The target is a DUF3024 domain-containing protein from Paenibacillus, possibly a single domain of it: MDDFTKKRIQKIMDHYTENAVPEHVKSQMKISYKIRGNHVTLIEERQAFQSDKWVQLPVAQFRMDEKVWKVYWQDSKGKWYYIDDIDPNEDFETQLKIVDEGHNGMFWG

The starting binder is an antibody Fv: VH: QVQLVQSGAEVKKPGSSVKVSCKASGGQLMGNRVEYSWVRQAPGQGLEWMGGIIRVYGAANYAQKFQGRVTITADESTSTAYMELSSLRSEDTAVYYCARNNIKHLRDVWGQGTTVTVSS VL: DIQMTQSPSSVSTSVGDRVTITCRASQDIKKGVAWYQQKPGKAPKLLIYDANKLHSGVPSRFSGSGSGTDFTLTISTLQPEDFATYYCQQLFDTPLTFGGGTKVDIK

Co-folded model of the target and the binder:
């Protein structure tokens, strides 16, 4: 994606991830993101089971394809799948809102 | 749908302890994004948050008033959360509720309540 | 600790009236407020979360507003089934304190 679009996505995702969880929770769980090429990956971070180490757990991935954003989910083996019942959309914030709201318990559930 | 079923009513003497259980059915007890809270309500009084736990092995958080007397734990293998209150006093007579919420989207589920009566 | 000052403590009102209940936080809590309804002998029921988001299955006559320190629950057209006690709770920082409650009586 071009630099203007990338900076806009960064601004949206910085704001979203800062406000994605209640303040009292942030010491135990965080929401972050990564941008790589045309992919925006929404990430949950939390401490690993019986460990001081933090792990990164992908939640969703937004892929730009021909000016539209498609939403993907990841299976237990780390493979990404397109989500058929989320229509492609030019508006990134619309797609982020669908994921934020949980999409029938697929996310955050 | 997740449902919370609490242990039955208890009558206790001052100085003793009570341990109330909260069994989750229809879903994982703790999940990655689930918080259990314990809330009590004395007769004729308002709601009082006692403490909560987000992770099976994470530290529980407690209201200062209960610090040192309350222990909140969870057992994922039995899908059960627990609240233990020690050194009971007559003022601890209340209905004790467990509540489960998704941290990301607050979707409270409440247990039916457990009446604890502390009398000599 | 964050204190939640809820008012009024009680109100007597008629079916069809608009009821407004307020909570004031002792510090800025952004939108970290939930509102609950409790009927006698029952567990509380969530109405509003994040200050203004209506919980699933809650009638649209309930609404929430506010951010920062001042928050409001409004019942636009009171129904007979709205006779209950209402509580705010802050979810910003532990302890997750409740307001003192507002008893709404139907005259």
């Amino acid at each position: 994606m071009d630099d203007f679009t990338k900076k806009r996505i960064q601004k949206i995702m910085d704001h979203y991830t800062e406000n994605a969880v209640p303040e009292h929770v942030k010491s135990q769980m965080k929401i972050s993101y990564k941008i790589r090429g045309n992919h925006v990956t929404l990430i949950e971070e939390r401490q690993a089971f019986q460990s001081d180490k933090w792990v990164q757990l992908p939640v969703a991935q937004f892929r730009m394809d021909e000016k539209v954003w498609k939403v993907y989910w990841q299976d237990s083996k780390g493979k990404w799948y397109y989500i058929d019942d989320i229509d492609p959309n030019e508006d990134f914030e619309t797609q982020l809102k669908i994921v934020d709201e949980g999409h029938n318990g697929m996310f955050w559930g | 749908q997740v449902q919370l079923v609490q242990s039955g009513a208890e009558v206790k003497k001052p100085g003793s302890s009570v341990k109330v259980s909260c069994k989750a059915s229809g879903g994982q007890l703790m999940g990655n994004r689930v918080e259990y809270s314990w809330v009590r309500q004395a007769p004729g009084q308002g709601l009082e948050w006692m403490g909560g736990i987000i992770r099976v092995y994470g530290a529980a958080n407690y209201a200062q008033k209960f610090q040192g007397r309350v222990t909140i734990t969870a057992d994922e293998s039995t899908s059960t959360a627990y609240m233990e209150l020690s050194s009971l006093r007559s003022e601890d007579t209340a209905v004790y509720y467990c509540a489960r919420n998704n941290i990301k989207h607050l979707r409270d589920v409440w247990g039916q309540g457990t009446t604890v009566t502390v009398s000599s | 600790d964050i204190q939640m000052t809820q008012s009024p403590s009680s109100v007597s009102t008629s079916v069809g009236d608009r009821v407004t209940i307020t909570c004031r936080a002792s510090q800025d809590i952004k939108k970290g407020v939930a509102w609950y309804q409790q009927k006698p002998g029952k567990a509380p029921k969530l109405l509003i979360y994040d200050a203004n988001k209506l919980h699933s299955g809650v009638p649209s006559r309930f609404s929430g507003s506010g951010s920062g320190t001042d928050f409001t629950l409004t019942i636009s057209t009171l129904q007979p089934e709205d006779f209950a006690t209402y509580y705010c709770q802050q979810l910003f920082d532990t302890p997750l304190t409740f307001g003192g409650g507002t008893k709404v009586d139907i005259k």

HC and LC denote the binder's heavy and light chains, each numbered sequentially. Every structure and outcome here is a model's prediction, not an experimental finding.

The site includes target Y16 and a helical stretch around E23, H24 and V25, strand residues M29, E44 and R46, and D100, E101 and W108 near the C-terminus. The HC loops cover most of it, while CDR-L3 meets target E23 and H24. Each round alters the incumbent, the best design so far, and is judged against it.

## Round 1: HC N61Y

Q: HC N61, in CDR-H2, only grazes target Q28. Does N61Y enhance predicted binding?

A: No, it reduces predicted binding, and the incumbent stays. The variant cannot be placed confidently on the target. A bulky ring may fit poorly here, but no contacts are available to confirm that.

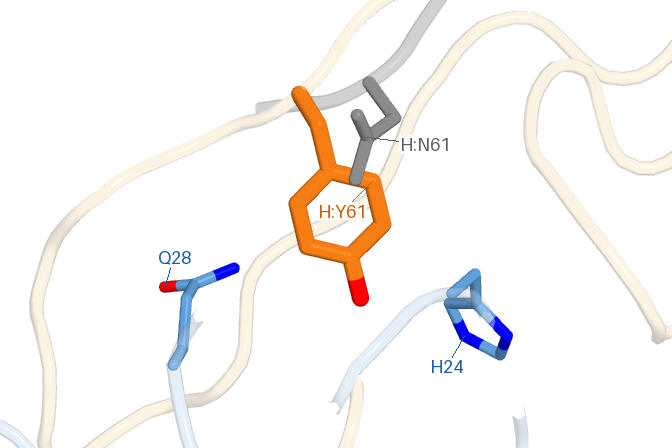
HC N61Y near target H24 and Q28, with the old side chain gray, the new one orange and target residues blue. Only one of the repeated predictions is pictured each time, with dashes for its possible hydrogen bonds; only those that persist from model to model count as bonds in the text.

## Round 2: HC K104R and LC F92Y

Q: HC K104, in CDR-H3, hydrogen-bonds to target Y16, forms a salt bridge with D100 and packs against A20 and W108. LC F92, in CDR-L3, rests on target E23 and bonds backbone to backbone with H24. True or false: K104R with F92Y changes predicted binding very little.

A: True, so neither is kept. Arginine retains the target Y16, D100 and W108 contacts and bonds to the A20 backbone, while tyrosine repeats phenylalanine's contacts. Preserving the charge and the ring probably preserves their roles.

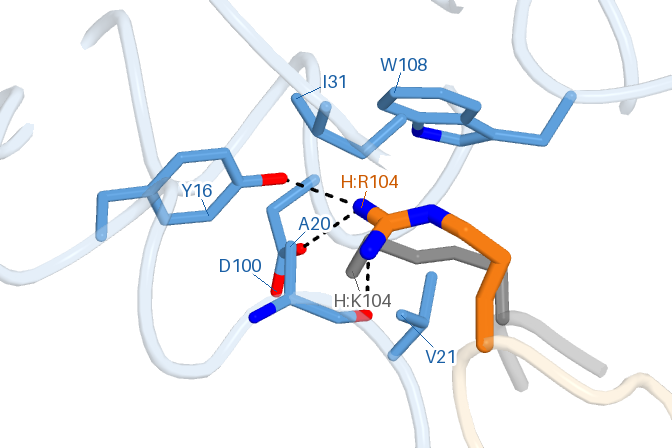
HC K104R with target Y16, A20, V21, I31, D100 and W108.

## Round 3: LC L96F

Q: LC L96, in CDR-L3, lies against target H24. Does L96F make the modelled binder stickier?

A: No, far less sticky in the model, and the change is dropped. No reliable pose emerges. Target H24 is already surrounded by HC E35 and LC T94 and L96, so a larger ring plausibly crowds it.

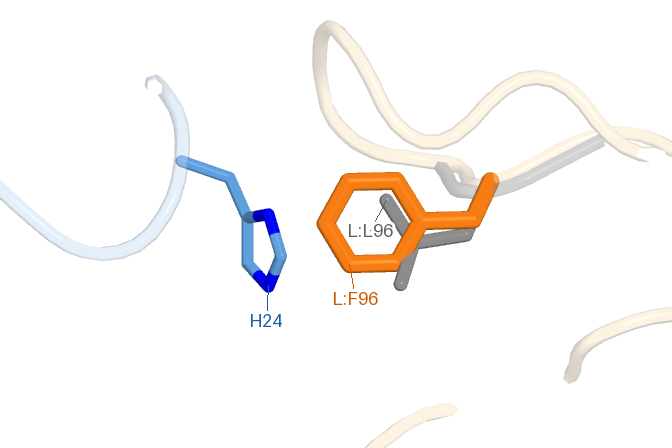
LC L96F, laid onto the incumbent's pose, beside target H24.

## Round 4: HC R55P and R107S

Q: HC R55, in CDR-H2, brushes target F49, and HC R107, in CDR-H3, has no lasting target contact. What happens to predicted binding with R55P and R107S?

A: Predicted binding decreases, and both are discarded. Neither new residue holds onto the target. HC N32 stops packing on target R46, and HC N102 loses its bond to the target W108 backbone. Altered loop shapes could be responsible, though neither change can be singled out.

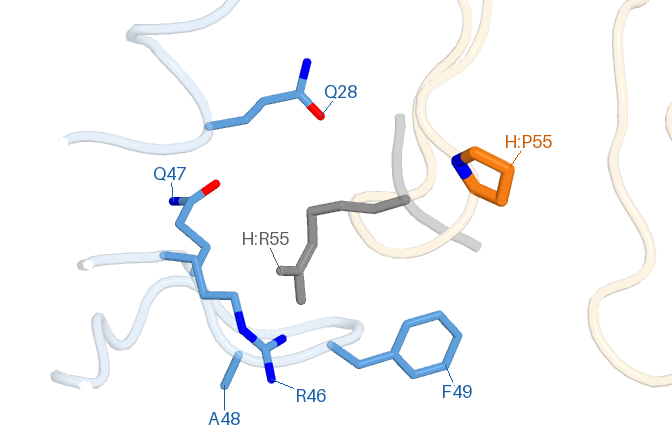
HC R55P with target Q28, R46, Q47, A48 and F49.

## Round 5: HC R55Q

Q: HC R55 has just that faint contact with target F49. Does R55Q alone enhance predicted binding?

A: No, predicted binding falls and arginine remains. The model finds no convincing placement, and the old residue's marginal contact does not explain the loss.

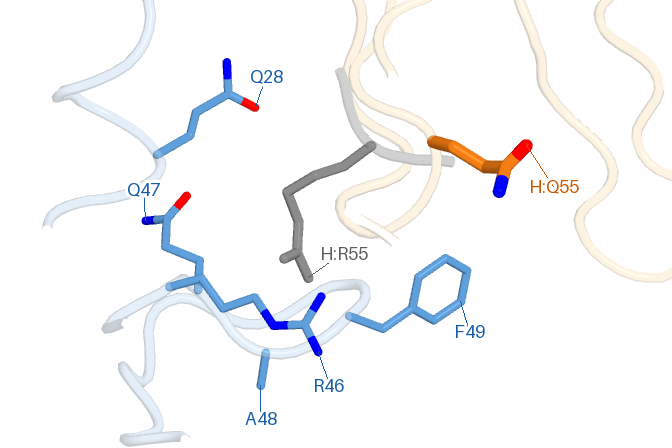
HC R55Q with target Q28, R46, Q47, A48 and F49.

## Round 6: HC R55Y and I103V

Q: HC R55 skims target F49, while HC I103, in CDR-H3, packs against target P22 and V25. True or false: R55Y with I103V changes predicted binding very little.

A: True, and the incumbent stands. Tyrosine makes no persistent contact, and the shorter valine keeps target V25 but loses P22. A smaller hydrophobic residue seems tolerable at HC 103, at least in this pairing.

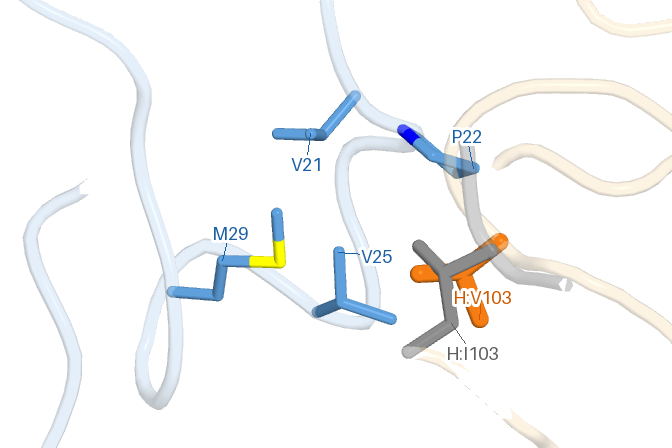
HC I103V with target V21, P22, V25 and M29.

## Round 7: HC A59Q

Q: HC A59, in CDR-H2, lightly touches target Q28. Does A59Q make the modelled binder stickier?

A: No, it is predicted to be about equally sticky and is not kept. Glutamine also just grazes target Q28, and HC N32 loses its packing on target R46. The longer polar side chain apparently finds no useful partner.

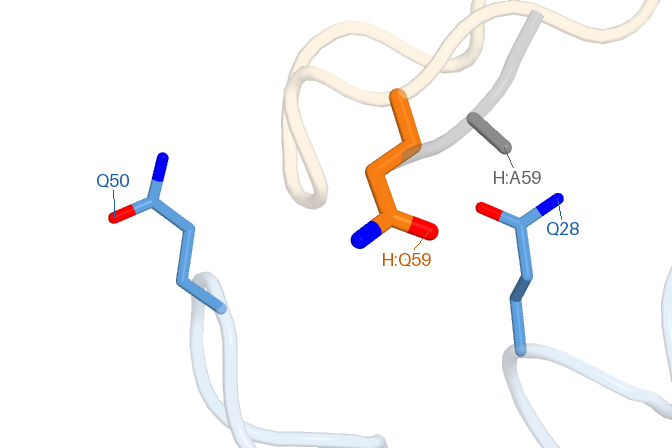
HC A59Q with target Q28 and Q50.

## Round 8: HC R55L and H105V

Q: HC R55 brushes target F49. HC H105, in CDR-H3, bonds to the target D100 backbone and packs against E101 and W108. What happens to predicted binding with R55L and H105V?

A: Predicted binding increases, and this variant becomes the incumbent. Leucine has no stable target contact, and valine keeps only target W108. Elsewhere, HC R33 gains a bond to the target W108 backbone, LC K30 bonds to target N19 and LC K53 meets target E101, while HC I103 leaves target P22. A compact hydrophobic residue beside the tryptophan may let the interface settle differently, but the credit belongs to the pair.

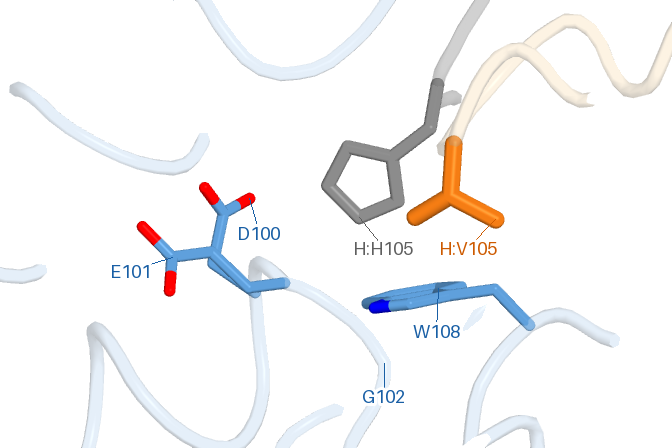
HC H105V with target D100, E101, G102 and W108.

## Round 9: HC V56I

Q: HC V56, in CDR-H2, makes glancing contact with target F49. Does V56I enhance predicted binding?

A: No, predicted binding is essentially unaltered, so valine stays. Isoleucine only skims target R46 and F49, suggesting that its extra carbon buries little surface.

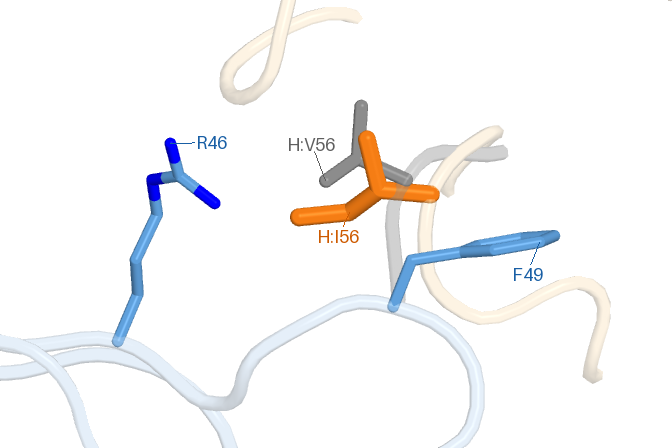
HC V56I with target R46 and F49.

## Round 10: HC I54F

Q: In the incumbent, HC I54 in CDR-H2 just reaches target V25. True or false: I54F changes predicted binding very little.

A: False; predicted binding deteriorates sharply, and the change is rejected. Phenylalanine packs against target V25 and Q28, but HC V105 loses target W108, LC K53 loses target E101, and HC K104 trades packing on target A20 for a bond to its backbone. The ring may win local contact by displacing the rest of the interface.

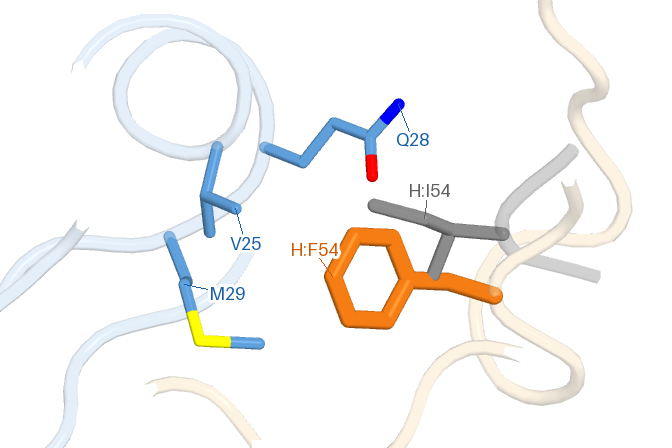
HC I54F with target V25, Q28 and M29.

## Round 11: HC N102S and R107K

Q: In CDR-H3, HC N102 hydrogen-bonds to the target W108 backbone, and HC R107 now grazes target G105 and G109. Do N102S and R107K make the modelled binder stickier?

A: No, much less sticky by prediction, and neither survives. The pose is uncertain. Serine may be too short for asparagine's bond, although the lysine could also contribute.

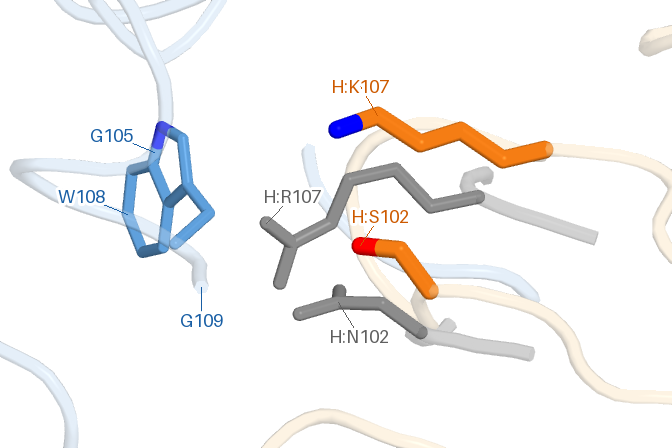
HC N102S and R107K with target G105, W108 and G109.

## Round 12: LC L91V and F92T

Q: In CDR-L3, LC L91 lightly touches target P22 and H24, while LC F92 packs on target E23 and bonds to its backbone. What happens to predicted binding with L91V and F92T?

A: Predicted binding decreases, leaving the incumbent in place. Both new residues bond to target H24 through their backbones, but the E23 packing disappears, as do the LC K30 and K53 contacts with target N19 and E101. Losing the ring is a plausible cause, since tyrosine kept that packing, but it is not tested alone.

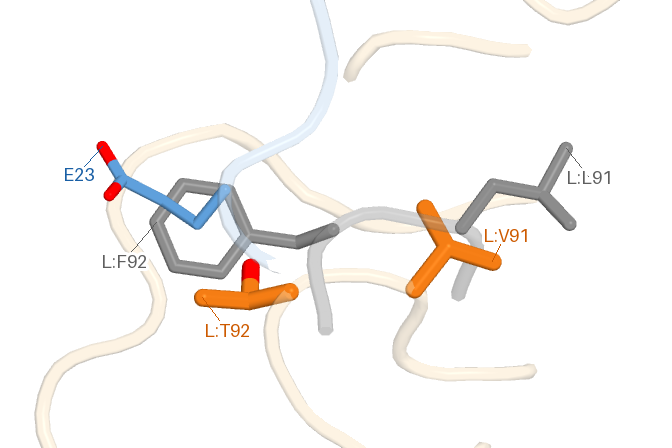
LC F92T and L91V with target E23.

## Round 13: LC T94V

Q: LC T94, in CDR-L3, sits against target H24. Does T94V enhance predicted binding?

A: No, predicted binding is about the same, and threonine stays. The similarly shaped valine also packs on target H24, so shape probably matters more here than the hydroxyl.

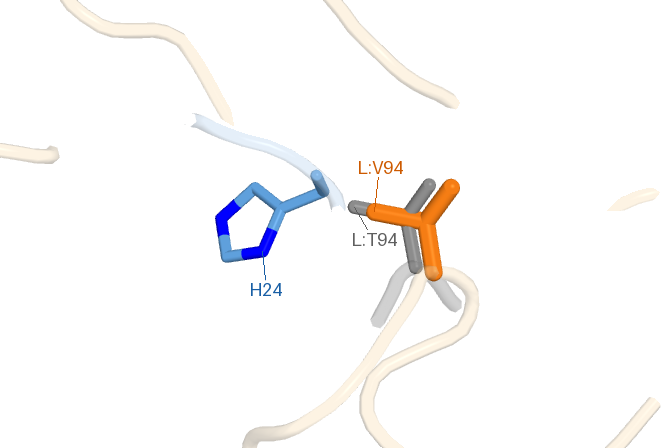
LC T94V beside target H24.

## Round 14: HC R33H

Q: HC R33, in CDR-H1, packs against target M29 and W108, forms a salt bridge with E44 and bonds to the W108 backbone. True or false: R33H changes predicted binding very little.

A: False; predicted binding improves, giving a new incumbent. Histidine packs against target M29, E44 and W108, and hydrogen-bonds to E44 and the backbones of W108 and G109. LC K53 loses target E101. A compact ring that both packs and bonds appears to suit this spot better than a long, flexible cation.

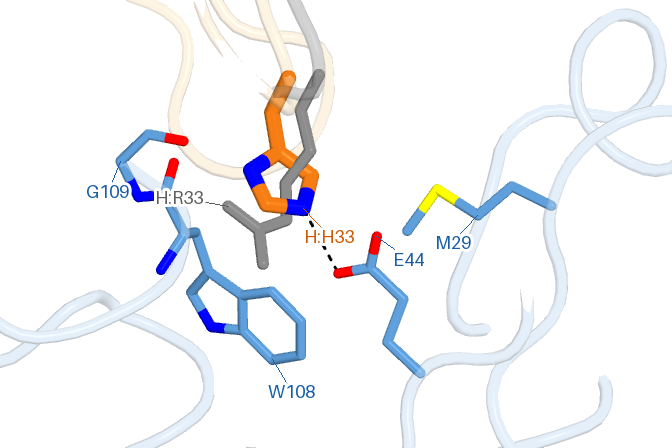
HC R33H with target M29, E44, W108 and G109.

## Round 15: HC G58P

Q: HC G58, in CDR-H2, has no consistent target contact. Does G58P make the modelled binder stickier?

A: No, about equally sticky in the model, so glycine is retained. Proline packs on target F49, but that added contact brings no clear benefit.

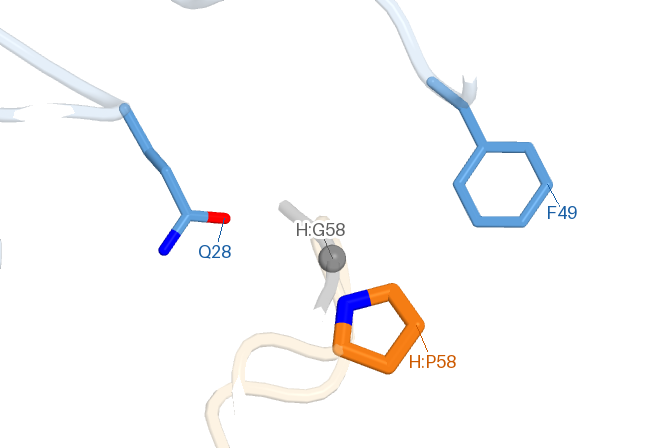
HC G58P with target Q28 and F49.

## Round 16: HC I103V and K104S

Q: HC I103 packs against target V25. HC K104 bonds to target Y16 and the A20 backbone, pairs with D100 and lies against W108. What happens to predicted binding with I103V and K104S?

A: Predicted binding decreases steeply, and both are dropped. No trustworthy pose is found. Since I103V was tolerated in another pairing, serine is the likelier cause: it lacks the reach and charge that lysine and arginine share.

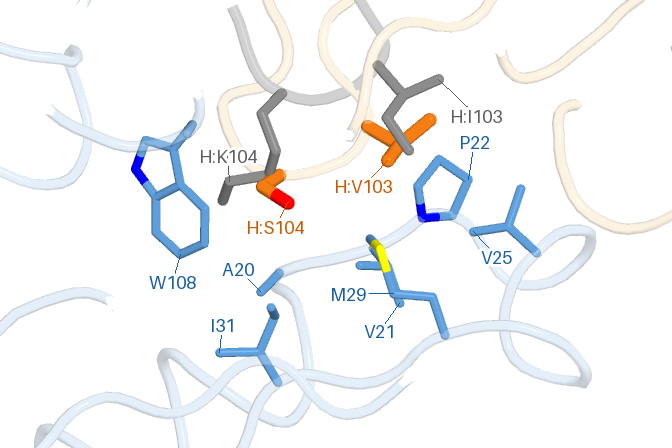
HC K104S and I103V with target A20, V21, P22, V25, M29, I31 and W108.

## Round 17: HC Y57I

Q: HC Y57, in CDR-H2, packs against target Q28, M29 and R46. Does Y57I enhance predicted binding?

A: Yes, it greatly enhances predicted binding and becomes the incumbent. Isoleucine packs on target Q28, R46 and Q47, and its backbone bonds to that of Q50. HC N32 and H33 gain backbone bonds to target G109, and HC V56 packs on target R46. HC V105 loses contact with target E101, and LC F92's backbone bond and LC D93's packing with target E23 go too. The smaller, branched side chain probably lets the HC loops sit closer.

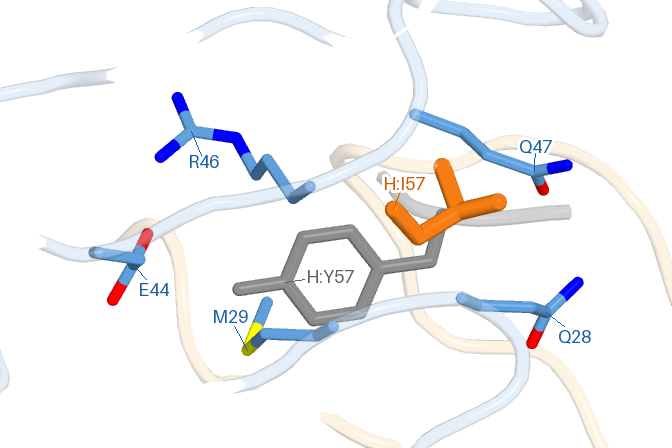
HC Y57I with target Q28, M29, E44, R46 and Q47.

## What this target wants

The best design carries HC R33H, R55L, Y57I and H105V. Its modelled interface is confident, and its predicted binding is far better than the starting binder's: VH: QVQLVQSGAEVKKPGSSVKVSCKASGGQLMGNHVEYSWVRQAPGQGLEWMGGIILVIGAANYAQKFQGRVTITADESTSTAYMELSSLRSEDTAVYYCARNNIKVLRDVWGQGTTVTVSS VL: DIQMTQSPSSVSTSVGDRVTITCRASQDIKKGVAWYQQKPGKAPKLLIYDANKLHSGVPSRFSGSGSGTDFTLTISTLQPEDFATYYCQQLFDTPLTFGGGTKVDIK

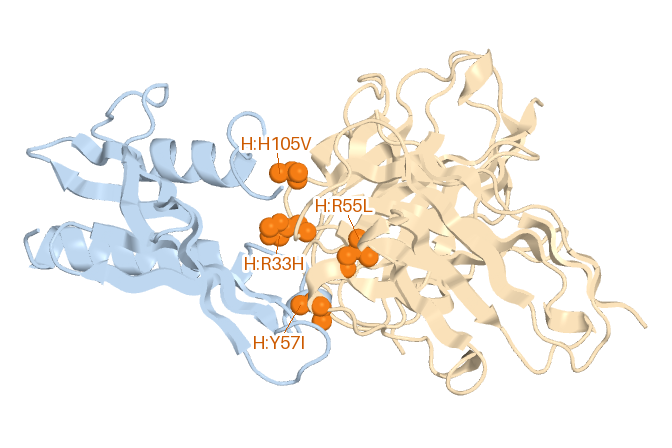
The final complex, with the target pale blue, the binder pale orange and side chains that differ from the start as orange spheres.

The predictions favor a binder that surrounds target W108. Histidine at HC 33 packs there while bonding to target E44 and the C-terminal backbone, and asparagine at HC 102 also bonds to that backbone. A long cation at HC 104, lysine or arginine, links target Y16, A20 and D100. Valine at HC 105 rests on the tryptophan, though its benefit is seen only together with HC R55L.

Elsewhere, they favor moderate aliphatic side chains: isoleucine at HC 57 against target Q28, R46 and Q47, isoleucine at HC 54 and isoleucine or valine at HC 103 against target V25, and leucine at LC 96 against target H24. HC E35 hydrogen-bonds to that histidine, and an aromatic residue at LC 92 covers target E23.

The predictions argue against large rings at HC 54, 57 and 61 and LC 96, and against glutamine at HC 55. They also disfavor the paired changes that shorten HC 102, HC 104 or LC 92. Added bulk at HC 56, 58 and 59 brings no predicted gain, so a new contact is worth judging by how the whole interface responds.